# Fitting a helical minibinder to bacterial uL24

The site on bacterial large ribosomal subunit protein uL24 posed a problem of mixed chemistry. Hydrophobic side chains lay among serines and exposed backbone groups, with lysines and arginine around them, so a binder had to cover nonpolar surface without stranding polar groups. All structures here were computed, and the outcomes reflect predicted interface scores rather than measured affinities.

Target sequence: MKKINIRKDDIVQVISGEDVGKKGRVLKIVDEKKKAIVEGINLVKKHKKATKQGEQSGIITMESPISVSNLMIVCPKCNQLTRISHSKTEKKSVRVCKKCGEMISR

Starting minibinder, 63 residues: GERMELKRYFEEQMRVAAAQGNESGMDNIEYLLENKLDDYLEEGKSVEEIKRIPETVMRLAAQ

Structure prediction before any mutation:
């Protein structure tokens, strides 16, 4: 069983796939926490068919979900690609950047 | 099999990172090996594609 380390509003960098090296903010976690929608990443064009009388068809651009296995978090303090340590505080486990030791907010 | 070949490759890349003083790259590759390798195989990534991942992570960590 694998822990989920990436959350909404995290900054992530793509480590595999067509968008390797790009960074973006996680907009949403989807597909039972296996995929994420990341701002500016995995942009696709979707043809919207007219399904109602009078509705225009067109092409829209949107972020498509990307597997979290292709992402790693970027620490907002040290701006480094890093893994997350979970450190317990008084009441809860917090996420901590393994490199710089700063708490990753949220 | 392919998994063992990939495991050996990840471990070799960890040694390369360590020799370069790239502790961050080494730690990140170890994380990928322990936590994501099976996911990459289940997703149908080719051996060549998976081999590029530790190389990429080492390069990004060196920046």
């Amino acid at each position: 069983m694998k822990k989920i380390n990436i959350r909404k509003d995290d900054i992530v960098q793509v480590i595999s796939g067509e968008d390797v090296g790009k960074k973006g903010r996680v907009l949403k976690i989807v597909d039972e926490k296996k995929k994420a929608i990341v701002e500016g990443i995995n942009l696709v064009k979707k043809h919207k068919k007219a399904t109602k009388q009078g509705e225009q068809s067109g092409i829209i651009t949107m972020e498509s979900p990307i597997s979290v296995s292709n992402l790693m978090i970027v620490c907002p303090k040290c701006n480094q690609l890093t893994r997350i340590s979970h450190s317990k505080t008084e009441k809860k486990s917090v996420r901590v950047c393994k490199k710089c030791g700063e708490m990753i907010s949220r | 099999g392919e998994r063992m070949e990939l495991k050996r490759y990840f471990e070799e890349q960890m040694r390369v990172a360590a020799a370069q003083g790239n502790e961050s790259g080494m730690d990140n590759i170890e994380y990928l090996l322990e936590n994501k390798l099976d996911d990459y195989l289940e997703e149908g990534k080719s051996v060549e594609e998976i081999k590029r991942i530790p190389e990429t992570v080492m390069r990004l960590a060196a920046q």

The binder presented its second and third helices to uL24. Each mutant was made from the best design so far, the working design, and compared with it. Mutations always refer to the binder.

## Helix 2 and the basic patch

The first mutant combined N28M, E30D and Y40H. N28 had rested on the target's M72 and hydrogen-bonded to its L81 backbone, E30 had grazed target R83, and Y40 had lain against target S69, bonding to its backbone. The set was predicted to be tolerated, with no real change, and was not kept. M28 lay on target M72, L81 and T82, D30 made no steady contact, and H40 stayed on S69 without the bond. Added packing may have offset the lost hydrogen bonds.

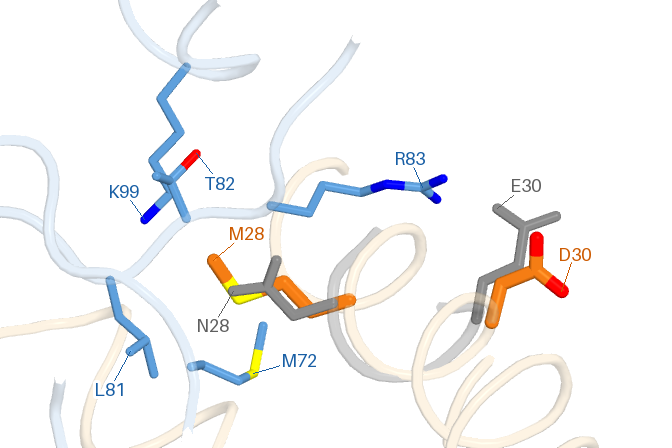
N28M and E30D near target M72, L81, T82 and R83, with old side chains gray, new ones orange and target residues blue. Each close-up shows one of several predicted models, with close polar atoms joined by dashes; the text follows the consensus of the predictions, so the two can differ.

N28D was then paired with L60M, on helix 3, where the leucine had touched target Q13 and L81. This mutant was far superior by the score and became the working design. D28 formed salt bridges with target R83 and K99, while M60 kept the leucine's contacts and reached target V20. A carboxylate beside two cations and a flexible hydrophobic chain both made chemical sense, but their contributions could not be separated.

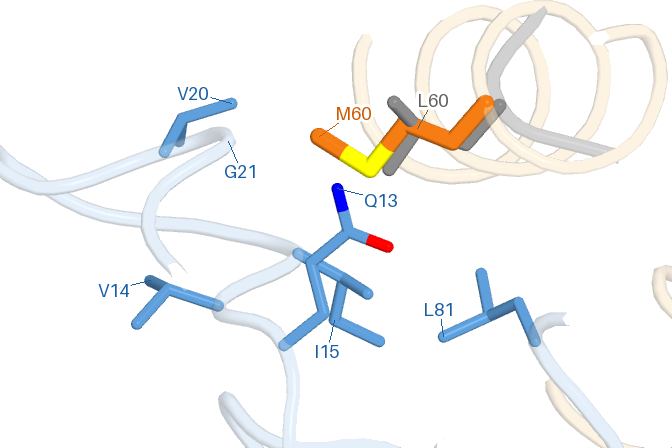
L60M beside target Q13, I15, V20 and L81.

S24A, I53T and T56A came next. S24 had brushed target R83 and K99, I53 had leaned on target S16, and T56 had skimmed target I15 and V20. Together they were predicted to be severely damaging. No reliable binding mode emerged; trimming several light contacts at once may have left too little support.

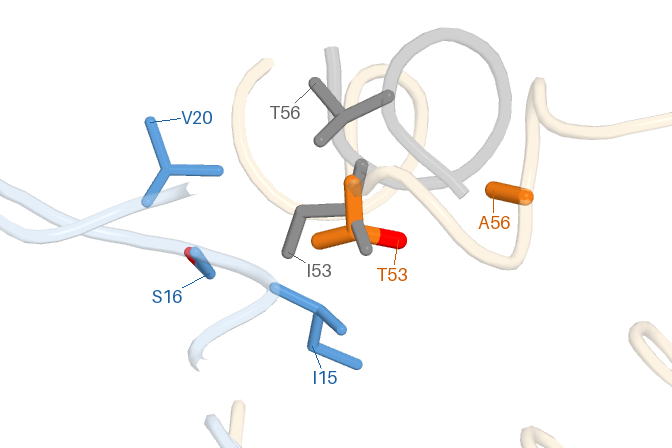
I53T and T56A near target I15, S16 and V20.

D28Y replaced the aspartate that bridged target R83 and K99, and E49L a glutamate just within reach of target S16 and G17. The pair was expected to hurt badly. L49 made no steady contact, whereas Y28 spread over target M72, L81, T82 and R83 and bonded to the L81 and T82 backbone. That extra contact apparently could not repay the lost salt bridges and weakened contacts at binder Y31 and K36.

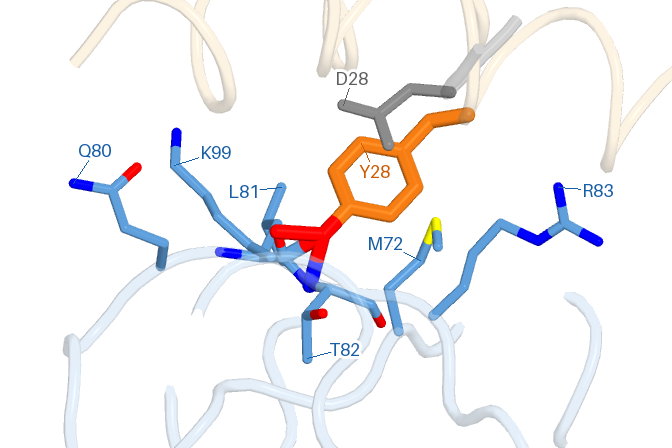
D28Y among target M72, L81, T82, R83 and K99.

D27M and D28S changed neighbouring aspartates, one glancing off target R83 and the other paired with R83 and K99. The mutant was less likely to bind, by the model. The binder shifted: M27 settled on target T82, R83, K98 and K99, S28 made only faint contacts, and binder K36 lost its bonds to the target's V68 and S69 backbone. Binder E30 picked up R83, perhaps only partly replacing the missing charges.

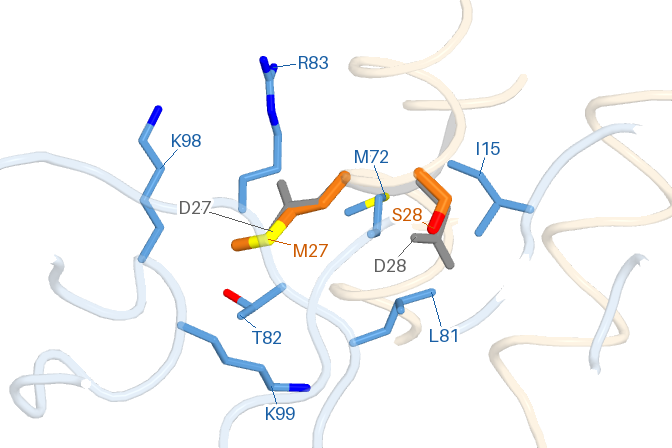
D27M and D28S near target T82, R83, K98 and K99, with the old binder overlaid on the new pose.

## The serine loops and the hydrophobic centre

E43D and K45R both preserved charge. E43 had hydrogen-bonded to target S67 and S69, and K45 to target S16 and N70. The mutant was far inferior by the score. R45 kept the lysine's partners, but D43 scarcely reached S67, and binder K36, V57 and M60 lost hydrophobic contacts. The shorter acid probably could not span the gap to the serines.

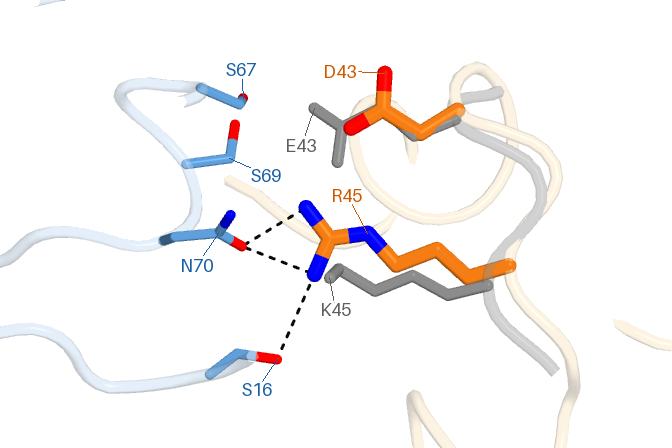
E43D and K45R beside target S16, S67, S69 and N70.

Another mutant combined S24A, D28E and L32Q. S24 had lightly touched the R83 and K99 pair that D28 engaged on the target, and L32 had just met target I15 and M72. These changes were expected to hurt greatly. The model could not place the binder with confidence, so the cause was unclear, although a polar amide would plausibly suit I15 and M72 poorly.

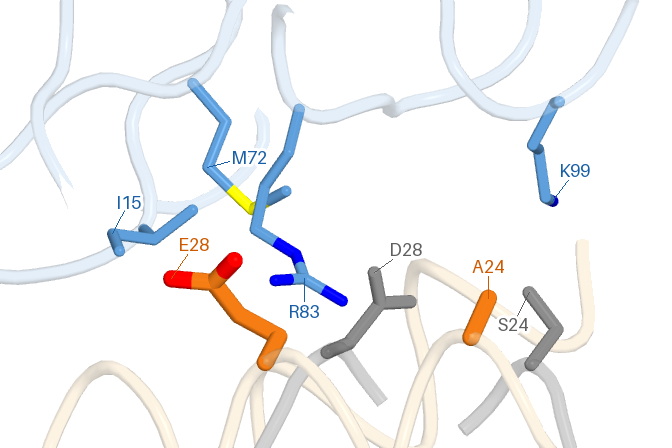
D28E and S24A near target I15, M72, R83 and K99.

D28E was also combined with Y31D and M60H. Besides the salt-bridging aspartate, this changed Y31, which lay on target M72 and R83, and M60, which covered target Q13, V20 and L81. Binding became much less likely, by the model, and no trustworthy complex was obtained. Making two packing residues more polar may have stripped away needed hydrophobic cover.

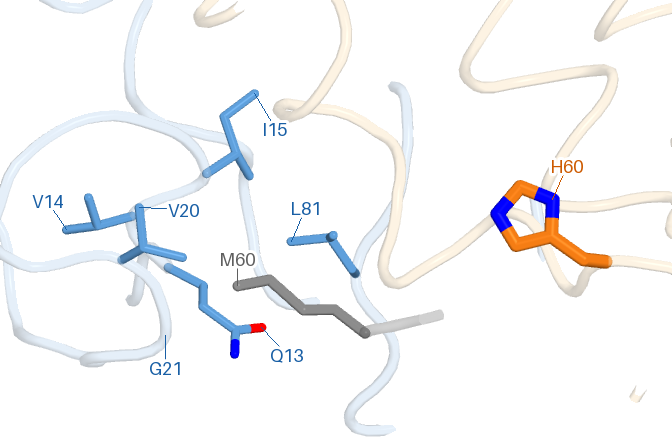
M60H near target Q13, V20 and L81, with the mutant overlaid on the earlier design's pose.

Y40I, E49S and M60Y altered the tyrosine on target S69, the glutamate near target S16 and G17, and the methionine over target Q13, V20 and L81. The combination was predicted to be highly damaging. The binder's placement was uncertain. As with histidine, a rigid ring at position 60 may have fitted poorly, but the accompanying mutations could equally have been responsible.

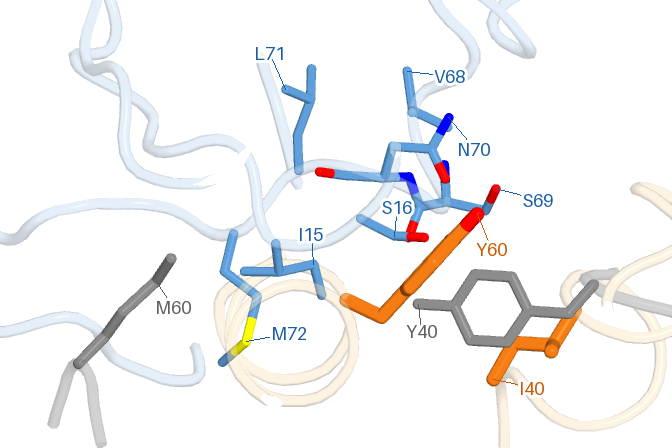
M60Y and Y40I with target I15, S16, S69 and M72, the mutant overlaid on the earlier design's pose.

D28L exchanged the partner of target R83 and K99 for a hydrophobe, while E55L changed a residue with no steady target contact. The result was far inferior by the score. L55 stayed clear of the target and L28 touched only target L81, while binder V57 and M60 lost target M72 and V20, respectively. Hydrophobic packing again seemed a poor substitute for the salt bridges.

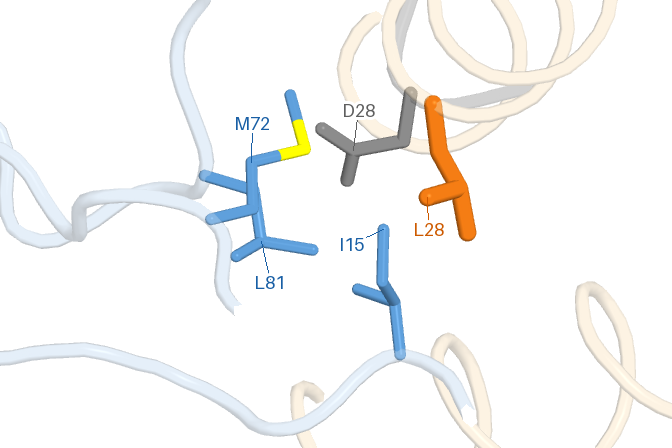
D28L near target I15, M72 and L81, with the old binder overlaid on the new pose.

K36T was tried with I53Y and T56M. K36 had lain against target I15 and S69 and bonded to the backbone of V68, S69 and L71; I53 had touched target S16, and T56 had grazed I15 and V20. The mutant was much less likely to bind, by the model, and had no dependable pose. Threonine was probably too short to reach that backbone, though the bulkier helix 3 residues may also have interfered.

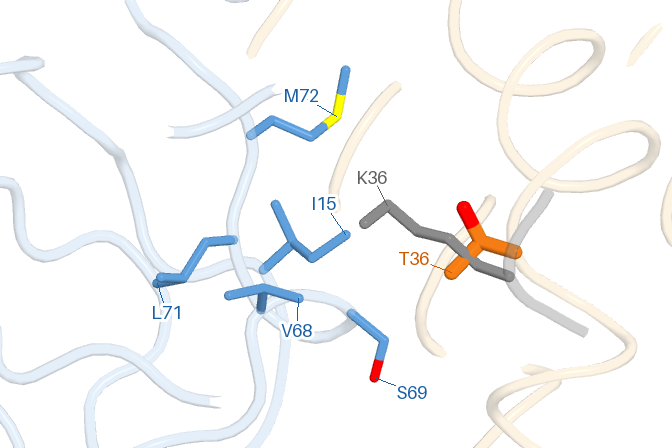
K36T near target I15, V68, S69, L71 and M72.

S24A, Y31K and I53V changed the serine near target R83 and K99, the ring on target M72 and R83, and the isoleucine on target S16. They were expected to hurt considerably. A24 had no steady contact, V53 only brushed target I15 and S16, and K31 kept R83 but lost M72. Giving up aromatic packing while putting a cation beside arginine was a plausible cause.

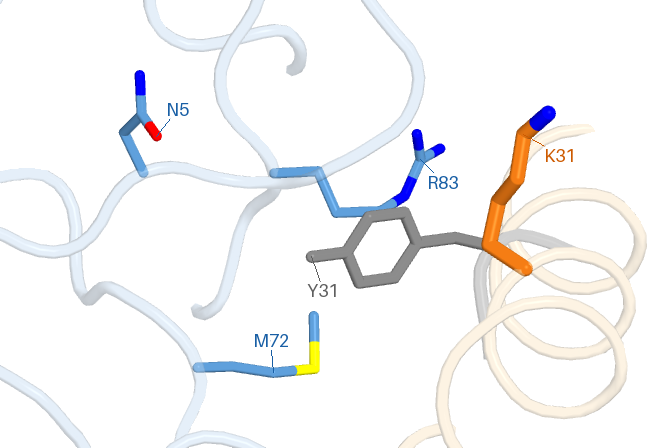
Y31K beside target N5, M72 and R83.

D28E and Y40F lengthened the acid facing target R83 and K99 and removed the hydroxyl from the tyrosine bonded to the target's S69 backbone. The pair was predicted to be very damaging. E28 retained both salt bridges, and F40 stayed on S69 without the hydrogen bond. Since H40 had lost that bond in a tolerated mutant, the contacts did not fully explain the result; glutamate's extra length may have mattered.

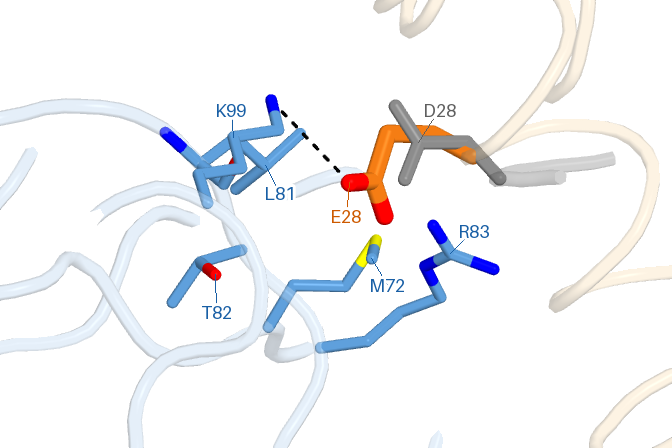
D28E among target M72, L81, T82, R83 and K99.

## Around the target's N terminus and away from the interface

K36Y came with P54V and M58L. The lysine had touched target I15 and S69 and bonded to the V68, S69 and L71 backbone, while P54 and M58 had no steady target contact. The mutant was predicted to be advantageous and became the working design. Y36 lay against target I4, I15, S69 and M72 and kept the bond to L71. Binder E34 and D39 engaged target K3 and K2, respectively, although D28 let go of K99. The ring probably covered the hydrophobic patch better than lysine had, but V54 and L58, still out of contact, could have helped through the binder's fold.

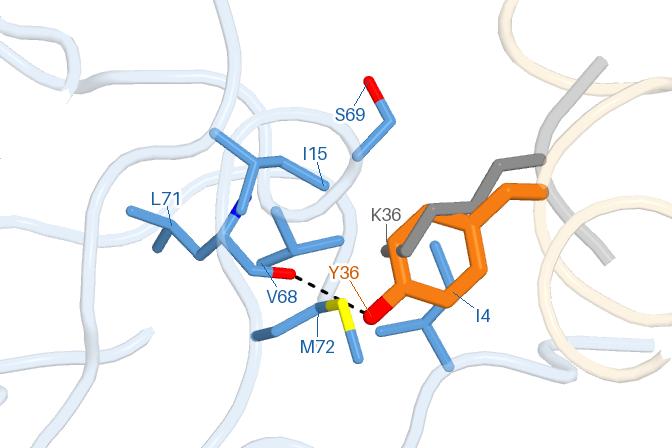
K36Y among target I4, I15, S69, L71 and M72.

G1S and E48A altered residues that made no lasting contact with uL24. This mutant was inferior by the score. Neither new side chain engaged the target, yet binder Y36 lost target I4 and E34 lost K3, even as D28 regained K99. Any effect was presumably indirect.

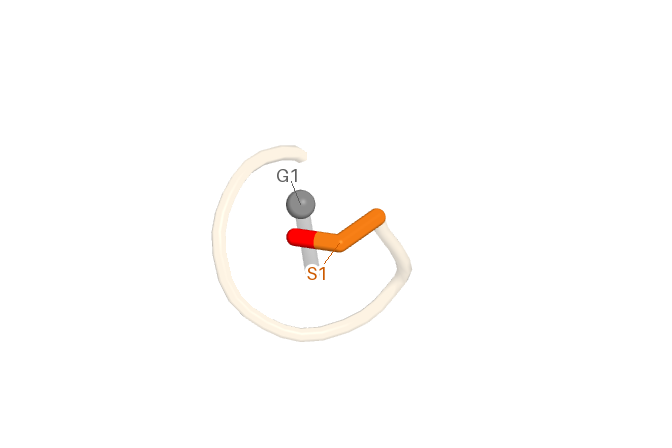
G1S, with no target residue close enough to draw.

E2Y and Y9F on helix 1, with E55L on helix 3, likewise changed positions outside the interface. They were expected to hurt. The replacements stayed out of contact, and binder D28 recovered target K99 while E34 lost K3. Removing two acids may have lessened attraction to this basic target, but the contacts offered no clear explanation.

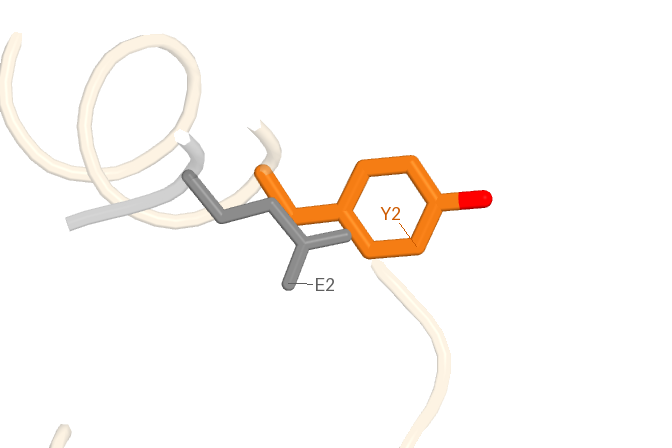
E2Y, with no target residue near enough to show.

D28S, N35I and Y36H replaced the partner of target R83, an asparagine resting on target K3, and the ring covering target I4, I15 and M72. Binding was far less likely, by the model. S28 touched target M72 and I35 stayed on K3, while H36 met only V68 and S69. Losing the salt bridge, the hydrophobic cover and the L71 bond together probably accounted for the decline.

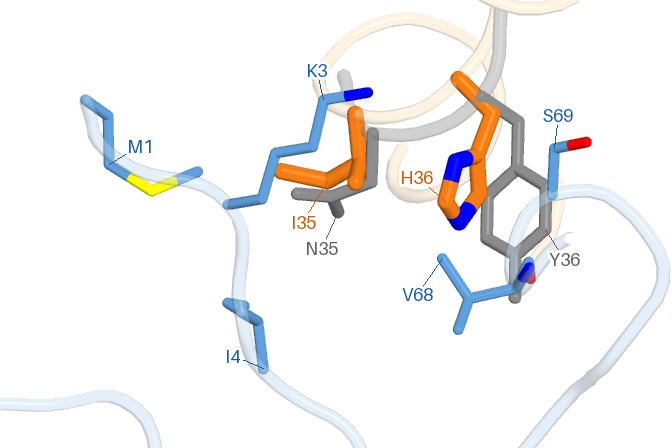
Y36H and N35I near target K3, I4, V68 and S69, with the old binder overlaid on the new pose.

Y31Q, D39W and I53N were made together. Y31 had lain on target M72 and R83 and bonded to the I84 backbone, D39 had paired with target K2, and I53 had touched target I15 and S16. The mutant was far inferior by the score. Q31 kept R83 and bonded to the target's T82 backbone, N53 bonded to S16, and W39 lay on target M1, I4 and K34. These gains apparently could not replace the packing on M72 and I15 or the salt bridges lost by binder D28 and D39.

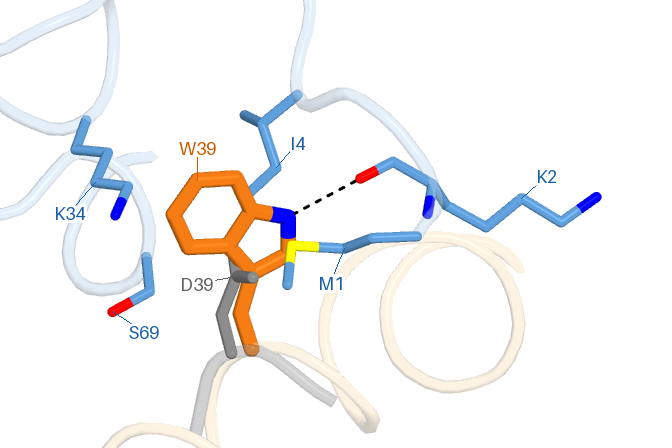
D39W near target M1, K2, I4 and K34.

## What the site asked of a binder

The best design carried N28D, K36Y, P54V, M58L and L60M. It was far superior to the start by the score, and its interface was predicted with confidence.

Final sequence: GERMELKRYFEEQMRVAAAQGNESGMDDIEYLLENYLDDYLEEGKSVEEIKRIVETVLRMAAQ

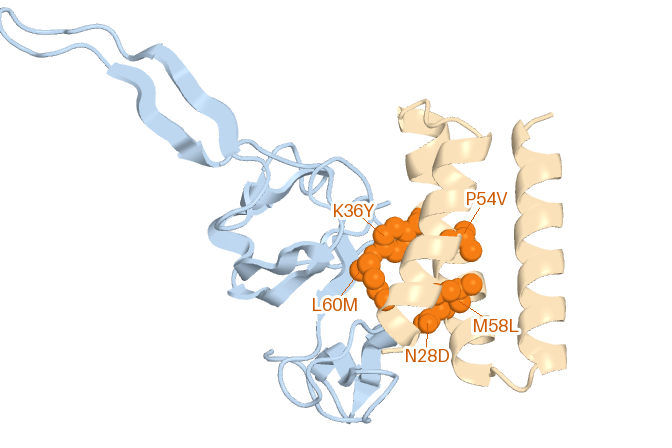
The final complex, with the target pale blue, the binder pale orange and side chains that differ from the start as orange spheres.

Although no mutation was tested alone, the predictions favored a hydrophobic centre flanked by acids. On the binder, tyrosines at 31 and 36 covered target M72 and its surroundings while bonding to exposed backbone. I53 and V57 supplied aliphatic packing on target I15, and a flexible methionine at 60 met Q13 and L81. A short acid at 28 faced target R83, and D38 and D39 paired with K3 and K2. Y40, E43 and K45 held the target's S67 to N70 loop, where glutamate's reach appeared useful.

The predictions argued against replacing D28, even with glutamate, shortening residue 43, putting rings at 60, or placing smaller or more polar side chains at 31, 36 and 53. Extra contact did not reliably compensate for a lost salt bridge, and positions away from the interface could not be assumed free to change.